# Designing a minibinder for D-xylose 1-dehydrogenase

The target is bacterial D-xylose 1-dehydrogenase.

Target sequence: MNRVKDKVALVTGAALGLGRAAALMLAAEGARVAVTDMNEVEGAAVVDAIMNAGGEAIFFKHDVASAEDWSRVVASTVRRFGGLDILVNNAGVALSANIEATTLEQWRWLMSINLDGVFIGIREAVAVVKARGGSVINLSSIEGLIGDPNLAAYNASKGGVRILTKSAALHCAKAGYKIRVNSIHPGYIWTPMVENFLKAQADPAAAKAATEALHPLGHLGEPDDIAFGVLYLASDESKFITGAELVIDGGYTAQ

Starting binder: MKMGVELSTSKKTGSKVLIVKDLDEDPNNPDGIIYIVVNLKGKFRVISADPVKSFDTVEDLKKFIEEDEKLKAAQQQSADLFLELWQ

Computed backbone of the complex, before any changes:
Amino acid sequence: MNRVKDKVALVTGAALGLGRAAALMLAAEGARVAVTDMNEVEGAAVVDAIMNAGGEAIFFKHDVASAEDWSRVVASTVRRFGGLDILVNNAGVALSANIEATTLEQWRWLMSINLDGVFIGIREAVAVVKARGGSVINLSSIEGLIGDPNLAAYNASKGGVRILTKSAALHCAKAGYKIRVNSIHPGYIWTPMVENFLKAQADPAAAKAATEALHPLGHLGEPDDIAFGVLYLASDESKFITGAELVIDGGYTAQ
Amino acid sequence: MKMGVELSTSKKTGSKVLIVKDLDEDPNNPDGIIYIVVNLKGKFRVISADPVKSFDTVEDLKKFIEEDEKLKAAQQQSADLFLELWQ
């Protein structure tokens, strides 16, 4: 298929879950991939899997809340692969806490990763990509579109990602940079993050069934359901799409 | 040369992953990671190499290790972990 042939992609949070699926799919479609994560073991395993499938990748340990880490990782990607064309801002954390229960420390921690990390990543990517153009894909959530009383900080961060995406997209267009910036809004996808969330419930099987029922298609998504959206937005097929929201949620927010 | 060596198994793939760190400070490598070696079902990769190096046998990997002073030092300091890497 080669839908992103010879493009250079950097994927954050790429060791597991949606980031892993995105990294694998971009590589399978011809990209050279910088797999970045705090998890060295699973990150290395993703690179090995890409290489076993005939692709090209490298691993960088990456704390997305650190501007110093971003600078190093972007420079190293450019040095290794000769440029940067695709940024997937996927790294994120979840916190189940309502507006009264969320501490300022928890808020700052979550915001530093979910929102600051995306902001720093966009800024670093634009500096490198603006001469040739490219695509920035930010993982938001259905929780960036609708509220949940038990997800105060998460809602704020993912809503922030959604609107920041539009600001960055409009700036790049006005500046004449050939950089598109879009957000993806997953429903509940079967990942380690969601699995851990459900396991923390009093009755995990009942919680899973209830969560599945919130999606009109009747089940949780799979990581590849999101990875295809990432691939589309990364490819030239989406060349007229910027500042947009791609909702991949099994009908969750349509109702 | 003081080398830190850790060996773990990927839960996603079953790959054995050996991580070698230079425990002396290096401002250009703040994580200290100098090598990541992966084994999945007898296929070895040095992920950190530029380019990534692949080896189909443990004998070929051992030749690569012996030609690299830091990897050789790491093996000498943690021989049991390297033995576990290639079983």
């Amino acid at each position: 298929m080669n839908r992103v042939k010879d493009k250079v992609a950097l994927v954050t949070g790429a060791a597991l879950g949606l980031g892993r699926a995105a990294a694998l799919m971009l590589a399978a479609e011809g990209a050279r991939v910088a797999v970045t994560d705090m998890n060295e073991v699973e990150g290395a395993a993703v690179v090995d899997a890409i290489m076993n499938a005939g692709g090209e990748a490298i691993f960088f340990k990456h704390d997305v809340a650190s501007a110093e880490d971003w600078s190093r990782v972007v420079a190293s990607t450019v040095r290794r692969f000769g440029g940067l064309d695709i940024l997937v801002n996927n790294a994120g954390v979840a916190l189940s806490a309502n507006i009264e229960a969320t501490t300022l420390e928890q808020w700052r921690w979550l915001m530093s990763i979910n929102l600051d990390g995306v902001f720093i990543g966009i800024r670093e990517a634009v500096a490198v990509v603006k001469a040739r153009g490219g695509s920035v894909i930010n993982l938001s959530s259905i929780e960036g579109l609708i509220g949940d009383p038990n997800l105060a900080a998460y809602n704020a961060s993912k809503g922030g990602v959604r609107i920041l995406t539009k600001s960055a997209a409009l700036h790049c267009a006005k500046a004449g940079y050939k950089i598109r910036v879009n957000s993806i809004h997953p429903g509940y996808i079967w990942t380690p993050m969601v699995e851990n969330f459900l396991k923390a419930q009093a009755d995990p099987a009942a919680a899973k069934a209830a969560t599945e029922a919130l999606h009109p298609l009747g089940h949780l998504g799979e990581p590849d359901d999101i990875a295809f959206g990432v691939l589309y937005l990364a490819s030239d097929e989406s060349k007229f799409i910027t500042g947009a929201e791609l909702v991949i949620d099994g009908g969750y927010t349509a109702q | 040369m003081k080398m830190g060596v850790e060996l773990s198994t990927s839960k996603k793939t079953g790959s054995k992953v050996l991580i070698v760190k230079d425990l002396d400070e290096d401002p250009n490598n703040p994580d200290g990671i100098i090598y990541i070696v992966v084994n999945l079902k007898g296929k070895f990769r040095v992920i950190s190499a530029d380019p990534v190096k692949s080896f189909d046998t443990v004998e070929d990997l051992k030749k690569f290790i012996e030609e690299d002073e830091k990897l050789k030092a790491a093996q000498q300091q943690s021989a049991d972990l390297f033995l576990e890497l290639w079983q």

All structures and outcomes here are computed predictions, not laboratory measurements.

## 1. S10R, S15T and P51Y

Problem: Binder S10 hydrogen-bonds to target E42, while S15 and P51 graze target D48 and R80, respectively. How do these replacements compare with the start?

Solution: The mutant scores far below it, with no reliable placement on the target. Arginine could pair with glutamate but may be too long for serine's spot, though any of the replacements could be responsible.

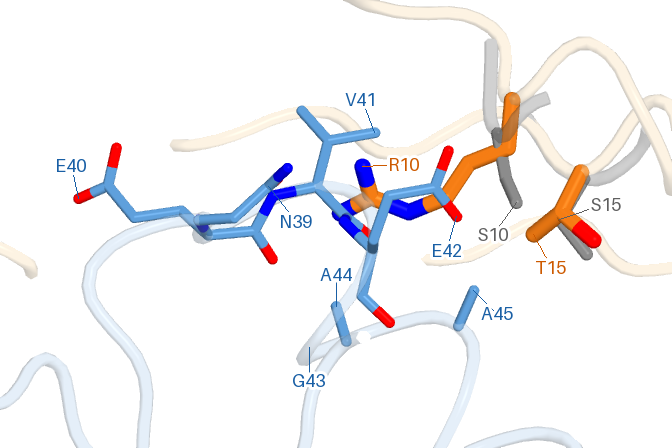
S10R and S15T on the earlier pose near target E40, V41 and E42, with old side chains gray, new ones orange and target residues blue. Here and below, any dashes link polar atoms that lie close in one sampled model; the text follows the consensus of the predictions, so the two can differ.

## 2. N28R, N29D and P51S

Problem: Binder loop residues N28 and N29 make no lasting target contact, and P51 brushes target R80. What follows from charging the loop and exchanging the proline?

Solution: This mutant comes out ahead in the prediction and becomes the working design. R28 and D29 still lack steady partners, and S51 lightly touches target I58 and R80. Nearby, the binder's D50 backbone gains a hydrogen bond to target R80 and V52 packs against target V47, although binder K21 loses its salt bridge to target E40. Removing proline may let that strand settle, but no replacement is tested alone.

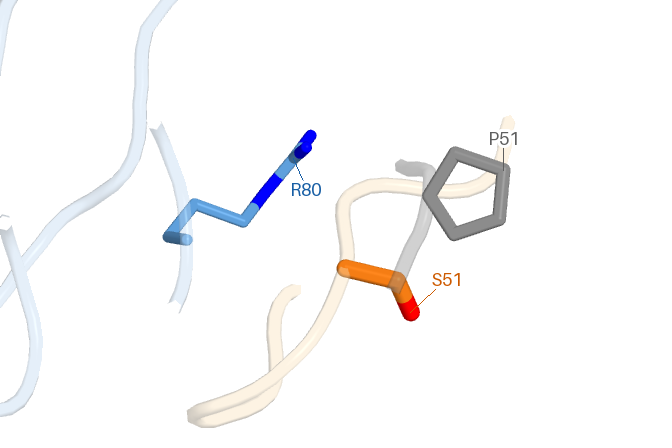
P51S beside target R80.

## 3. K12T, D50E and Q75Y

Problem: Binder K12 lies against the like-charged target R20, the D50 backbone bonds to target R80, and Q75 has no steady partner. How does this combination fare?

Solution: It is a predicted loss, so the working design stays. The binder adopts a different pose, with T12 against target A44, E50 against target W190 and Y75 unengaged. The longer acid may suit the original site less well, but the cause is not isolated.

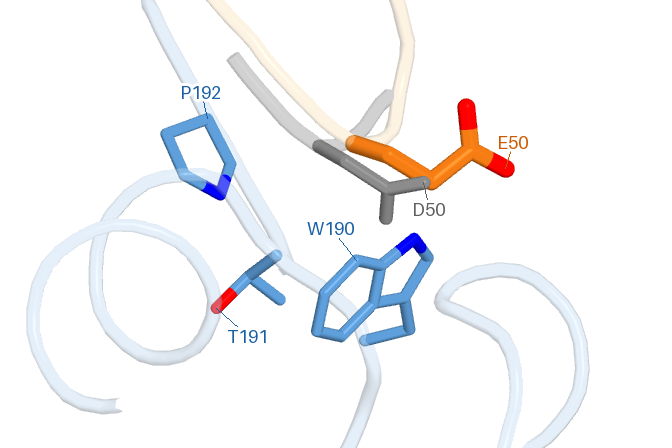
D50E near target W190, T191 and P192, with the old binder laid onto the new pose.

## 4. E6K and Q75Y

Problem: Neither E6, on the binder's first strand, nor Q75, in a helix, steadily touches the target. Does replacing them matter?

Solution: Predicted affinity decreases sharply, and both are dropped. The new side chains also lack partners, yet binder V38 and V52 lose their packing on target A44 and V47, respectively. The effect seems indirect. Q75Y now appears in two losing mutants, which makes it a suspect without proving anything.

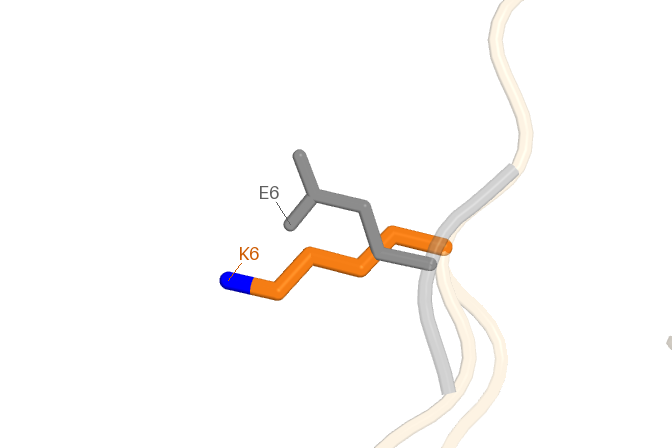
E6K, with no target residue near enough to draw.

## 5. K11P, L40V and K43R

Problem: The backbone of binder K11 hydrogen-bonds to target E42. Binder L40 skims target D48 and N52, and K43 skims N52. What do these replacements do?

Solution: The mutant falls far behind in the prediction and has no dependable pose. Proline lacks a backbone NH and restricts loop shape, so K11P could disrupt the bond to E42. The other replacements may also contribute.

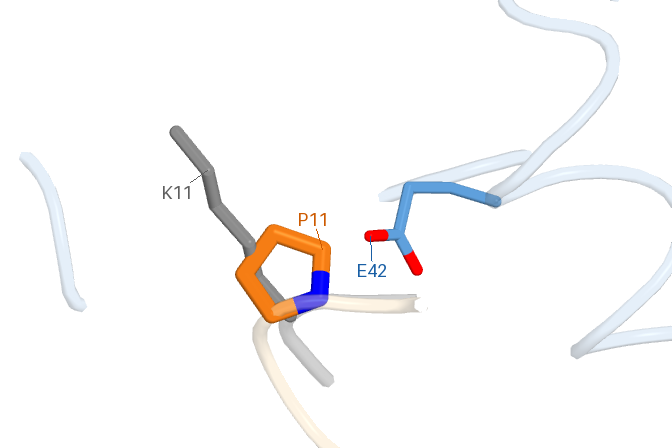
K11P on the earlier pose, beside target E42.

## 6. K12H and R45P

Problem: Binder K12 sits against target R20. Binder R45 forms a salt bridge with target D48, hydrogen-bonds to N52 and packs on M51. How do histidine and proline compare?

Solution: The predicted loss is large, and the binder finds no convincing position. Proline cannot reproduce arginine's polar contacts and tends to distort strands, making R45P the likelier cause. Histidine's own effect remains unknown.

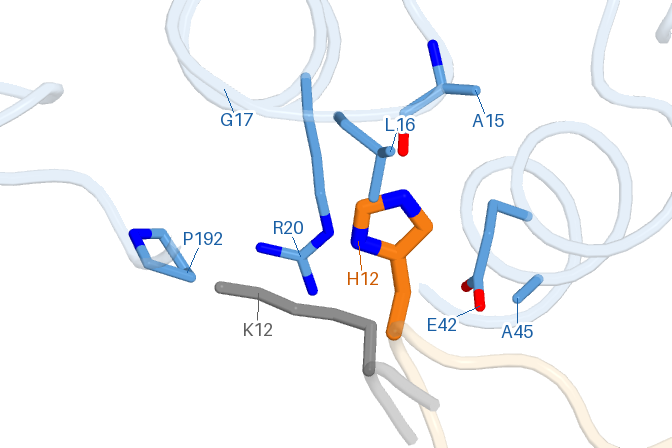
K12H on the earlier pose, near target L16, R20 and E42.

## 7. K43P, R45E and I47N

Problem: Along one binder strand, K43 grazes target N52, R45 pairs with target D48, and I47 packs on target A44 and V47. What happens when all three change?

Solution: This mutant scores far below the working design, without a trustworthy pose. Each replacement has a plausible cost: proline strains the strand, glutamate would face the negative D48, and asparagine puts a polar group on a hydrophobic patch.

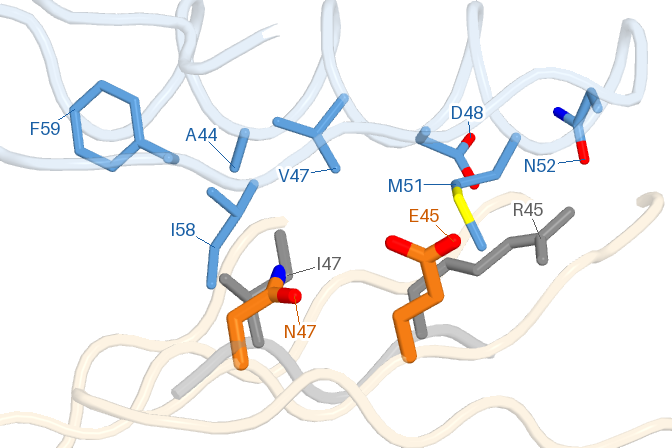
R45E and I47N on the earlier pose, near target A44, V47, D48, M51 and N52.

## 8. S10Y, K43H and I47V

Problem: Binder S10 bonds to target E42, K43 just reaches target N52, and I47 covers target A44 and V47. How do two rings and a shorter hydrophobic side chain perform?

Solution: Predicted affinity decreases greatly, and the placement is uncertain. Tyrosine keeps a hydroxyl but holds it much farther from the backbone, while valine may cover the patch less fully. Their effects cannot be separated from that of K43H.

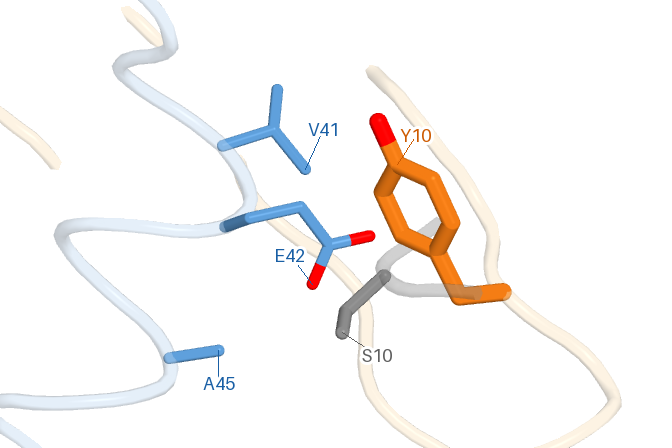
S10Y on the earlier pose, near target V41, E42 and A45.

## 9. S10A and I47V

Problem: These replacements remove the hydroxyl from binder S10, which bonds to target E42, and a methyl group from I47, which meets target A44 and V47. What is the effect?

Solution: A large predicted loss follows, again with no reliable pose. Added bulk cannot explain this one. The serine's hydrogen bond, the isoleucine's reach or both probably matter.

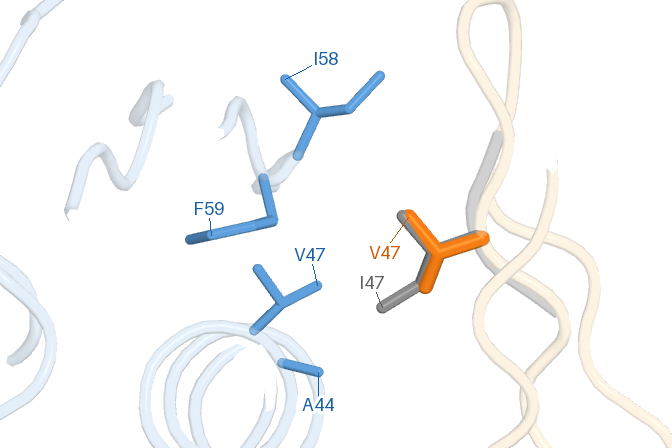
I47V on the earlier pose, near target A44, V47, I58 and F59.

## 10. T9V

Problem: Binder T9, on the first strand, lightly touches target V41. What does a similarly shaped but nonpolar side chain do here?

Solution: The mutant comes out far behind in the prediction, with no credible placement. The faint contact does not explain this, though the hydroxyl might support the binder's local structure.

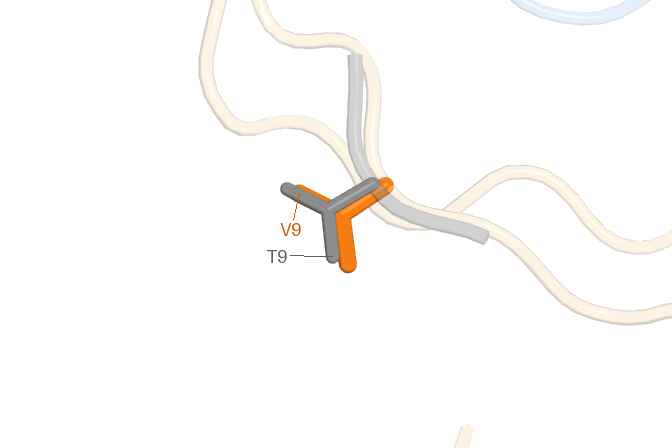
T9V, with no target residue within drawing range.

## 11. K12T

Problem: Binder K12 packs on target R20, bringing positive charges together. How does threonine fare as the sole replacement?

Solution: Predicted affinity increases, and this becomes the working design. T12 still packs on R20 and now hydrogen-bonds to target E42. Trading repulsion for a hydrogen bond is the likely benefit. The loss in mutant 3 therefore probably involves D50E, Q75Y or the combination.

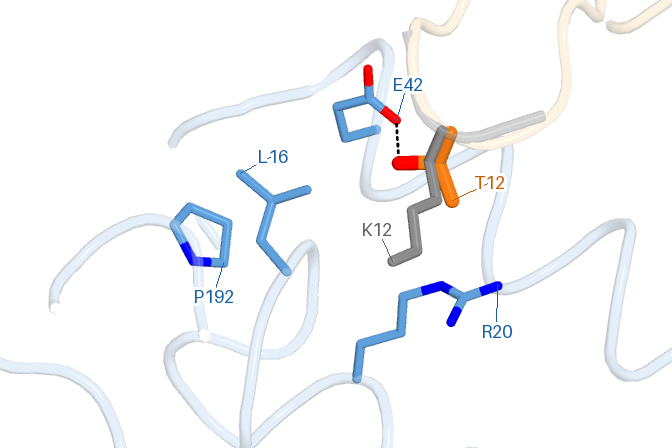
K12T among target L16, R20, E42 and P192.

## 12. A79S

Problem: Binder A79 sits in a helix without steady target contact. What does adding a hydroxyl change?

Solution: The prediction is essentially level, and the replacement is not kept. S79 finds no partner either. Binder D31 stops packing on target K61, apparently at little cost.

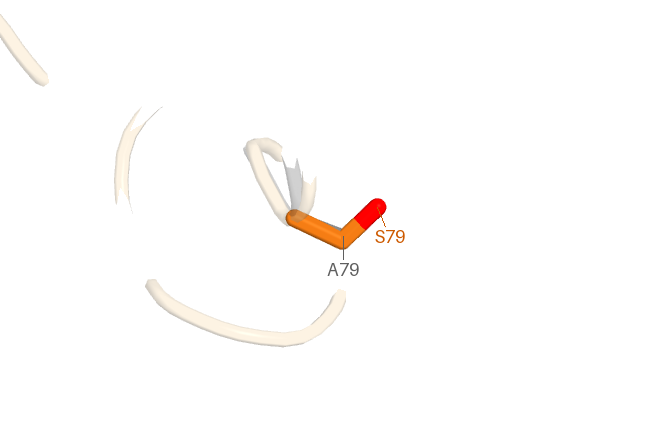
A79S, with no target residue close enough to show.

## 13. E6K and I33L

Problem: Binder E6 has no lasting target contact, while strand residue I33 packs on target E40. How does this pair perform?

Solution: The result is a predicted gain, and both replacements join the working design. K6 remains unengaged, and L33 only grazes target E40 and K61. Binder D31 loses its salt bridge to target K61, and I36 leaves target F59. However, binder D26 gains a salt bridge to target R72, despite nearing the like-charged E68, and R28 hydrogen-bonds to target S66. This loop rearrangement may explain the gain, though neither replacement can claim it alone. E6K is evidently tolerable here, adding to the suspicion of Q75Y.

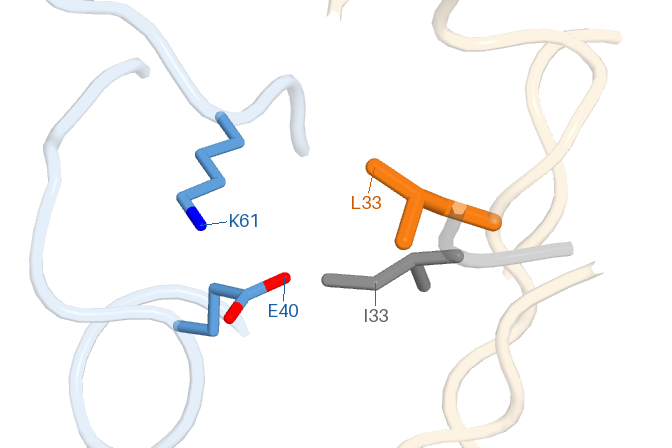
I33L beside target E40 and K61.

## 14. W86M

Problem: Binder W86, near the end of the last helix, makes no steady target contact. What happens with methionine in its place?

Solution: The mutant scores far below the working design, has no dependable pose and is set aside. Interface contacts offer no explanation, but the large ring may help hold the binder's fold together.

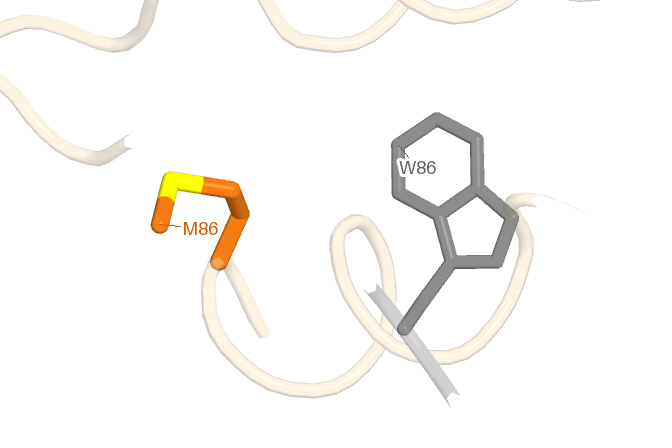
W86M on the earlier pose, with no target residue near enough to draw.

## The final design and what the predictions favor

Mutant 13 is the best overall, carrying E6K, K12T, N28R, N29D, I33L and P51S. It scores far above the start, with a confidently predicted interface.

Final binder: MKMGVKLSTSKTTGSKVLIVKDLDEDPRDPDGLIYIVVNLKGKFRVISADSVKSFDTVEDLKKFIEEDEKLKAAQQQSADLFLELWQ

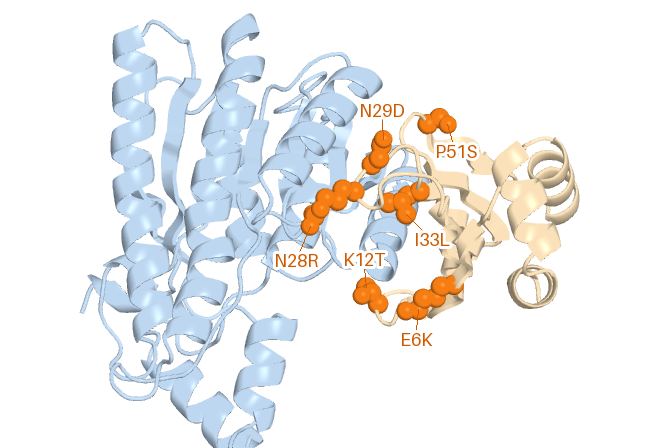
The whole final complex, with the target pale blue, the binder pale orange and side chains that differ from the start as orange spheres.

The predictions favor small hydroxyl-bearing residues at binder positions 10 and 12, which join the backbone of residue 11 in hydrogen bonding to target E42. Along the same target helix, binder V17 covers V41, while V37, I47 and V52 provide hydrophobic packing across A44, V47 and M51. Binder Y35 hydrogen-bonds to target E40, and N39 and R45 supply polar partners for target D48 and N52.

The binder's loops add complementary charges: R28 pairs with target D69, D26 and D29 with target R72, and D31 and D50 with target R79. These contacts appear in the final model but are not tested individually.

The predictions argue against lysine beside target R20 and, less certainly because the replacements come in groups, against proline at binder positions 11, 43 or 45, replacing S10, R45 or I47, and Q75Y. They also favor keeping binder T9 and W86, even though these have little or no contact with the target.